Side-chain changes in a nanobody designed against centrin-2

The target is centrin-2 from Echinostomatoidea: MRIDDLTENDIKQIRKSFKLFEESNDGYINTSNLGNALRWLKLIPSEAEIGALREALDPNNTGRLTWDRFLVAAAEIWFATPQQLNSHLWHAFIVFDPDLKGVIPADVMKEILLTYGTEPIPEKEADKLIKKFLNPYHQVEYSFMINMLTR

The starting binder is a nanobody (VHH): QVQLVESGGGSVQAGGSLRLSCAASGKTSSIDLMGWFRQAPGKEREGVAALNWWDDSTYYADSVKGRFTVSLDNAKNTVYLQMNSLKPEDTALYYCAAWVWGVFGPPGSGGYAYWGQGTQVTVSA

The predicted pose of the binder on its target:
Amino acid sequence: MRIDDLTENDIKQIRKSFKLFEESNDGYINTSNLGNALRWLKLIPSEAEIGALREALDPNNTGRLTWDRFLVAAAEIWFATPQQLNSHLWHAFIVFDPDLKGVIPADVMKEILLTYGTEPIPEKEADKLIKKFLNPYHQVEYSFMINMLTR
Amino acid sequence: QVQLVESGGGSVQAGGSLRLSCAASGKTSSIDLMGWFRQAPGKEREGVAALNWWDDSTYYADSVKGRFTVSLDNAKNTVYLQMNSLKPEDTALYYCAAWVWGVFGPPGSGGYAYWGQGTQVTVSA
């Protein structure tokens, strides 16, 4: 999970955290705040992960992290968090729900499941999941699909 | 676990503006999405706008695009709905709702498990 996998919206959110923790408005955050800045983003790094990131990104123990280094730290943790995966799936589904009803047609859902991402779901599994959450109007409540896919 | 309180409703003439607020409290770190919904008398509840709490992305029902803007104040855990160019058709009880991962809302709720009590918006001709 690399910087290249982050969307513009992801980077915008990461920058908000950087700016919040940039106490002196000087282009740096204090390395001791790395954990807090990641947690503000709703990331759940372990203390071991925070320690490894500090050692890798502030090896000379300067106490300062640039934007570029903070972005690397955030990217390393970003895709391990279920909330980020939920956000990406929600963006994929909601564009097909222009009236914000919380449902999309089953055939549209199937096409999304078979083509979305780099490792699409096999057709047999997609049919099984759709059948599980199908309503009488042949629509799928995609919140349930998101919760199932991110387990 | 999440409590939502709407405010800012009221009466306004057509063409006017209102700003609704939705203050979230409790376990707000678990919120993934916030939605604004409305229900006019004798009609089904309908979605108005949604905001991704995580990345600030916004979505709007076609009927309000260009007129309504949803935004988030992270410091106050408050979502706003700025309603401009109001029409009599916008008259409704407005609700905010929260989607929390792993907490299933009732069928037909769009997945939103937590709802406010609503705030009335009345637009007169």

The site is largely helical. The binder's CDR1 and CDR2 meet the target's stretch from Gln83 to Ile94, with several side chains gathered on its Trp90, while CDR3 also reaches the target's Glu141 to Thr150. Residues are numbered sequentially along each chain, not by an antibody scheme. All structures and shifts in binding described here are computed, and none has been measured. Each round is compared with the reference, the best design up to that point.

Round 1, W54F+F104W+P107R, ranks far better than the starting design. In CDR2, Phe54 still lies against the target's Gln83 and Gln84, but gives up the tryptophan's hydrogen bond to Gln84 and its reach to Leu41 and Lys42. In CDR3, Trp104 keeps the phenylalanine's contacts with the target's Phe144 and Asn147 and extends to Phe133 and Met148. Where Pro107 only grazes the target's Glu141, Arg107 forms a salt bridge with it, rests against Phe133 and Phe144, and hydrogen-bonds to the backbone of Phe133 and Leu134. Fuller cover of a hydrophobic patch and the new charge pair could both help, but the round cannot separate them. All three changes enter the reference.

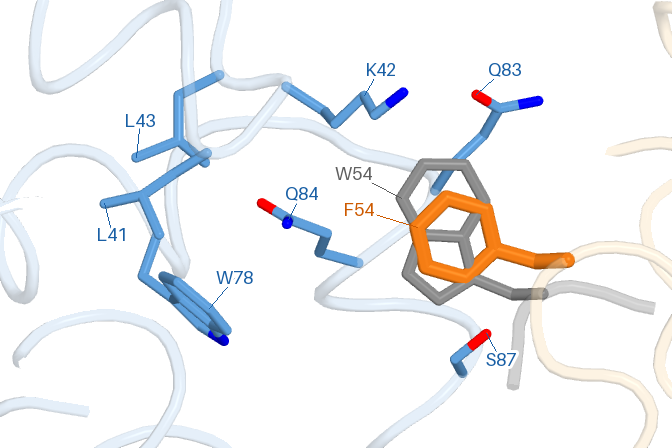
W54F is shown near the target's Leu41, Lys42, Gln83 and Gln84, with the old side chain gray, the new one orange and target residues blue. The close-ups each come from a single predicted structure, whose polar contacts are dashed; the discussion ignores those that don't recur across predictions.

Round 2, L33M, is predicted to bind better. This CDR1 position rests on the target's Trp90 before and after. Elsewhere the binder's Tyr112 comes onto Trp90 too, while its Asp62, Trp99 and Trp101 lose contact with the target's Pro98, Asn86 and Pro82, respectively. Flexible, unbranched methionine may let neighboring side chains settle around the indole ring, though its own contacts do not explain the gain. Met33 is carried forward.

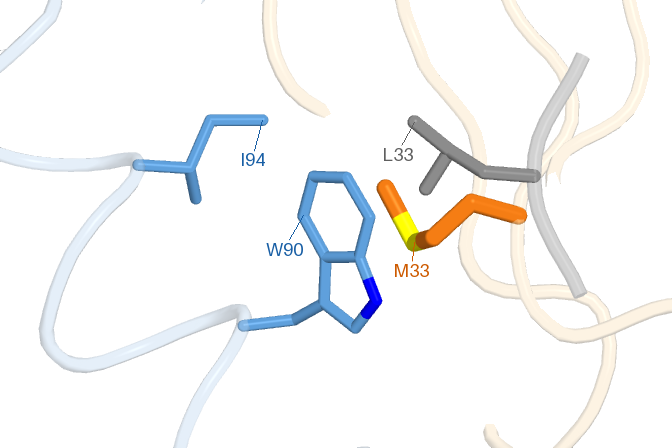
L33M is shown beside the target's Trp90 and Ile94.

In round 3, Y59F ranks about level with the reference. Tyr59 in CDR2 hydrogen-bonds to the target's His91 and lies against both His91 and Ile94. Phenylalanine keeps the ring contacts without the bond, which suggests that the hydroxyl adds little overall. The reference keeps Tyr59.

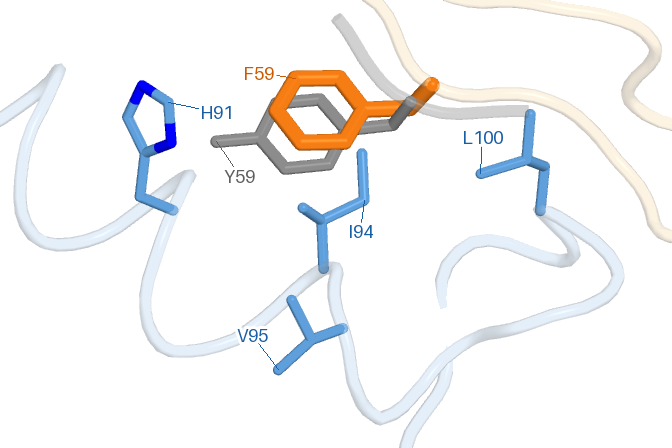
Y59F is shown with the target's His91, Ile94, Val95 and Leu100.

Round 4, Y59P+P106K+G108Y, comes out far behind in the prediction. In the reference, Tyr59 meets the target's His91 and Ile94, Pro106 brushes its Phe144, and the backbone of Gly108 hydrogen-bonds to its Glu141. The variant cannot be placed reliably on the target, so its contacts are unknown. Proline removes a ring that meets the target and constrains the backbone, while tyrosine may crowd CDR3 where glycine lets it approach closely. Either could contribute, and none of the changes is kept.

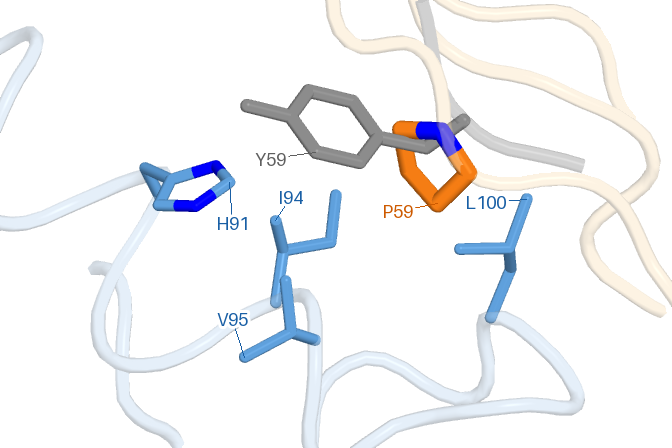
Y59P is laid onto the reference's pose near the target's His91 and Ile94.

With S57I, round 5 leaves predicted binding essentially unchanged. Ser57 in CDR2 makes only glancing contact with the target's Asn9, whereas isoleucine leans on its His91. The added nonpolar contact brings no evident benefit, and serine stays.

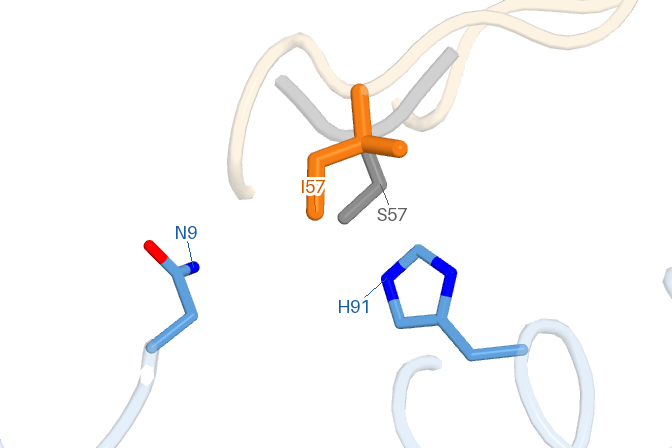
S57I is shown with the target's Asn9 and His91.

Round 6 tries M33F, which ranks about the same as the reference. Phenylalanine keeps methionine's contact with the target's Trp90 and also reaches Ile94. There seems to be room for an aromatic ring here but no reward for it, so Met33 remains.

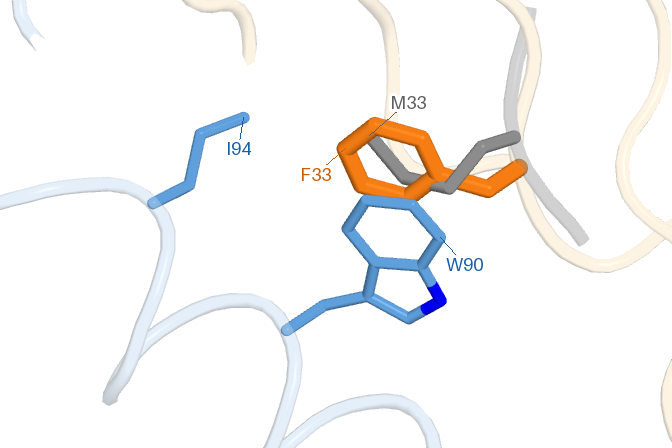
M33F is shown next to the target's Trp90 and Ile94.

Round 7, V100L+G108A+G111Y, is far less likely to bind, by the model. All three positions are in CDR3. In the reference, Val100 lightly touches the target's Asn147, Gly108 bonds through its backbone to the target's Glu141, and Gly111 skims the target's Ser143 and Phe144. No dependable pose emerges for the variant. Glycine fits tight spaces and allows backbone angles that other residues disfavor, so losing these two may distort the loop. The reference stands.

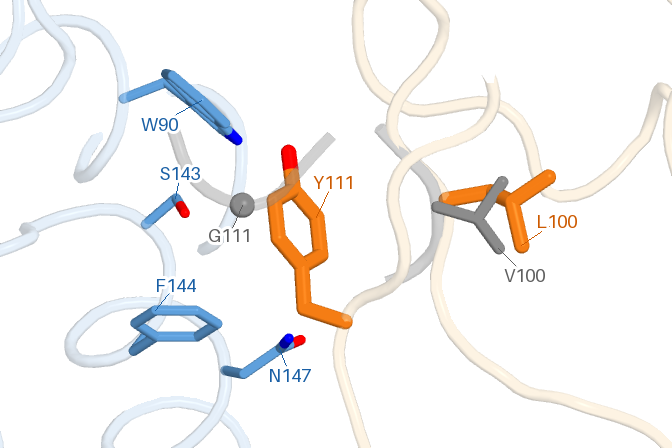
G111Y and V100L are laid onto the reference's pose by the target's Trp90, Ser143, Phe144 and Asn147.

In round 8, V103E+R107P comes out roughly even in the prediction. Val103 hardly meets the target's Asn147, while Glu103 makes a backbone hydrogen bond to it. Returning binder position 107 to proline removes the salt bridge to the target's Glu141 and the bond to the Leu134 backbone, leaving faint contact with Glu141 and Phe144. The framework's Gly47 also gains a backbone bond to the target's Leu100. Either the gains offset the loss, or arginine matters less than its contacts suggest. Neither change is adopted.

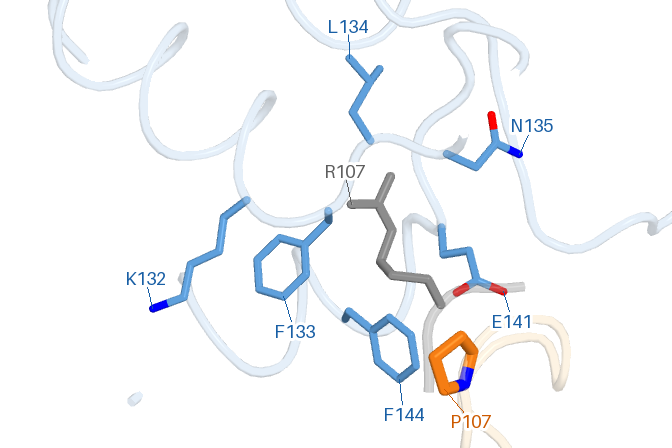
R107P is shown among the target's Phe133, Leu134, Glu141 and Phe144.

Round 9, G102T+W104Y+G111V, ranks far worse. The reference has Gly102 bonded through its backbone to the target's Asn147, Trp104 spread over the target's Phe133, Phe144, Asn147 and Met148, and Gly111 just touching the same helix as Asn147. The variant's placement is too uncertain to read. Branched side chains at the glycines may strain CDR3, and tyrosine offers less nonpolar surface than tryptophan, but no single cause is isolated. The changes are dropped.

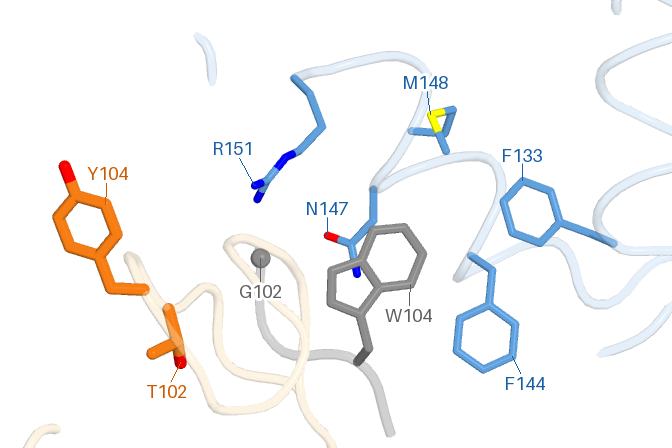
W104Y and G102T are laid onto the reference's pose near the target's Phe133, Phe144, Asn147 and Met148.

Round 10, D32N+W101Q, comes out ahead in the prediction. In CDR1, Asp32 hydrogen-bonds to the target's Asn86, whereas neutral Asn32 simply rests against it. In CDR3, Trp101 lies across the target's Asn86, Asn147 and Thr150 and hydrogen-bonds to Thr150. Gln101 concentrates on that threonine, bonding to both its side chain and its backbone, and the binder's Val103 gains a backbone bond to the target's Asn147. A slimmer amide may suit this polar end of the helix better than a bulky ring, although D32N could share the credit. Both changes join the reference.

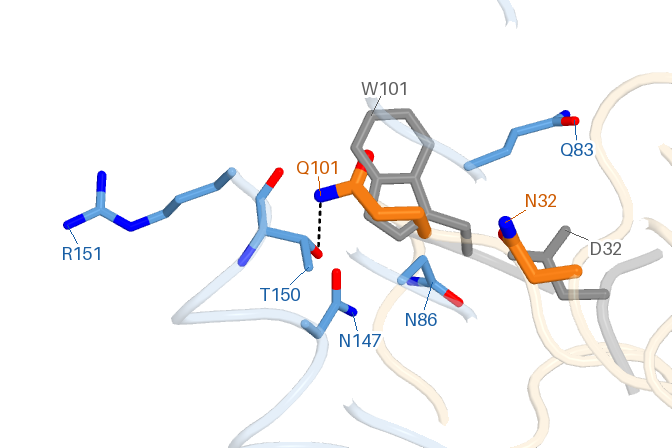
W101Q and D32N are shown with the target's Asn86, Asn147 and Thr150.

In round 11, Y59R+R107Y+G108F is predicted to bind far worse. The changes remove the Tyr59 ring from beside the target's His91 and Ile94, take away the charge paired with its Glu141, and add bulk where the binder's backbone bonds to that glutamate. There is no trustworthy pose to show new contacts. Since round 8 tolerates losing Arg107, the other changes or the added ring at 107 are likelier causes than the missing salt bridge. Nothing is carried forward.

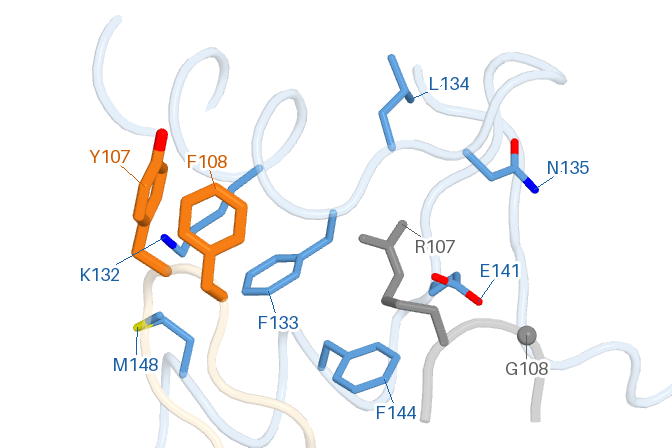
R107Y and G108F are laid onto the reference's pose beside the target's Phe133, Leu134, Glu141 and Phe144.

Round 12 applies Y59F to the updated reference, and the two rank about equally. The hydrogen bond to the target's His91 disappears, while the ring contacts His91 and Ile94. The binder's Asp55 and Ser57 now bond to that histidine, and Asp55 also to the target's Ser87, which may compensate. As in round 3, the hydroxyl looks dispensable, but Tyr59 stays.

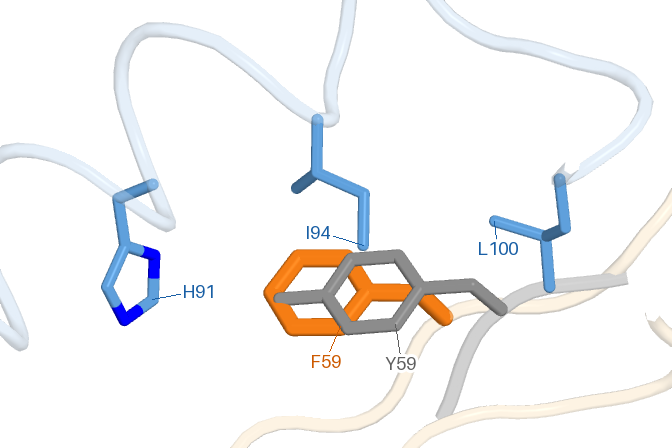
Y59F is shown alongside the target's His91, Ile94 and Leu100.

Round 13, V103A+G111F, falls far behind in the prediction. In the reference, Val103 bonds to the target's Asn147 through its backbone, which alanine could in principle also do, and Gly111 sits at the edge of the target's Ser143 and Phe144. The model finds no convincing placement for the variant. Replacing the glycine is the more plausible cause, given rounds 7 and 9, though it is not tested alone. The reference is unchanged.

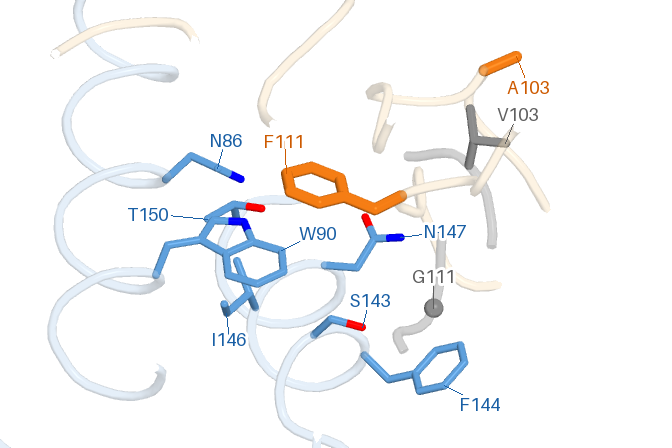
G111F and V103A are laid onto the reference's pose near the target's Ser143, Phe144 and Asn147.

In round 14, Q101Y ranks worse. Tyrosine keeps the bond to the backbone of the target's Thr150 and adds contact with Pro82 and Asn86, but loses glutamine's bond to the threonine side chain. Together with round 10, this suggests that polar fit to Thr150 is worth more here than broad aromatic contact. Gln101 is retained.

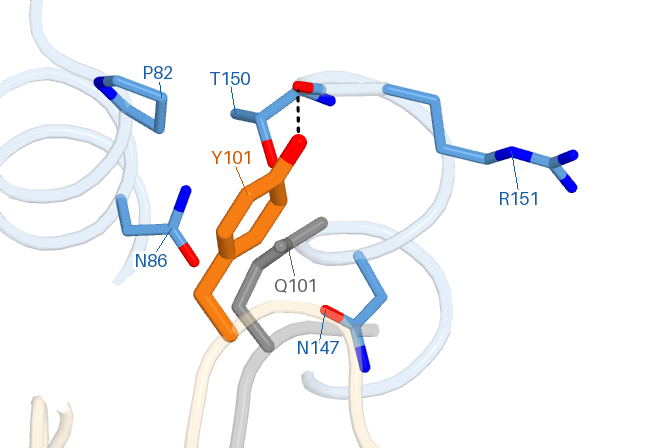
Q101Y is shown with the target's Pro82, Asn86 and Thr150.

Round 15, F54N+G108R+Y112M, is much less likely to bind, by the model. In the reference, Phe54 lies on the target's Gln83 and Gln84, Gly108 bonds to its Glu141, and Tyr112 rests on its Trp90. The variant has no reliable pose. Losing the aromatic rings may matter, as may replacing Gly108, a feature shared with rounds 4, 7 and 11. These changes are not kept.

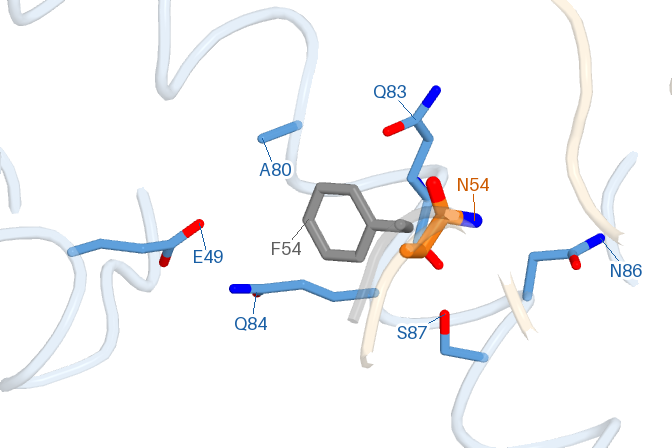
F54N is laid onto the reference's pose by the target's Gln83, Gln84 and Ser87.

The best design overall is the one from round 10, carrying D32N+L33M+W54F+W101Q+F104W+P107R. It ranks far better than the start, and its interface is predicted with confidence.

Its sequence is: QVQLVESGGGSVQAGGSLRLSCAASGKTSSINMMGWFRQAPGKEREGVAALNWFDDSTYYADSVKGRFTVSLDNAKNTVYLQMNSLKPEDTALYYCAAWVQGVWGPRGSGGYAYWGQGTQVTVSA

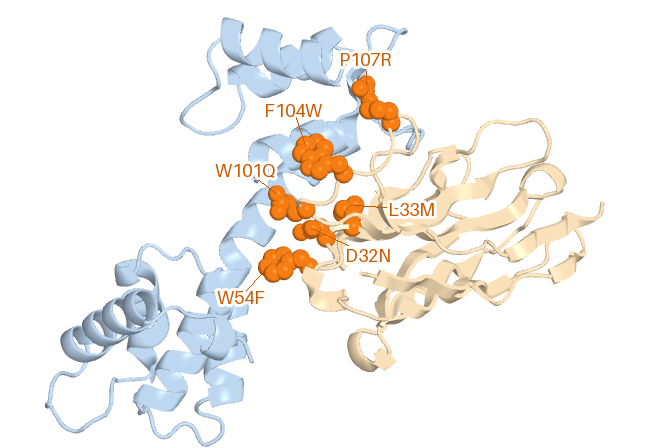
The final complex is shown with the target pale blue, the binder pale orange and the side chains that differ from the start as orange spheres.

The predictions favor a binder that surrounds the target's Trp90 with nonpolar side chains, here Met33, Trp99 and Tyr112. At binder position 33, methionine ranks above leucine, and phenylalanine does about as well as methionine. At 59, either tyrosine or phenylalanine serves against the target's His91 and Ile94. At 101, glutamine bonded to the target's Thr150 is favored over an aromatic ring. Phe54, Trp104 and Arg107 are favored as a group, with the tryptophan covering the target's Phe133, Phe144 and Met148, though the arginine's salt bridge to Glu141 is not shown to be essential.

The main thing to avoid is adding side chains where CDR3 runs close to the target's Glu141, Ser143 and Phe144. Every variant that replaces the binder's Gly108 or Gly111 ranks far worse and loses a reliable pose. Each also carries other changes, so the blame is inferred, but the predictions consistently favor keeping both glycines.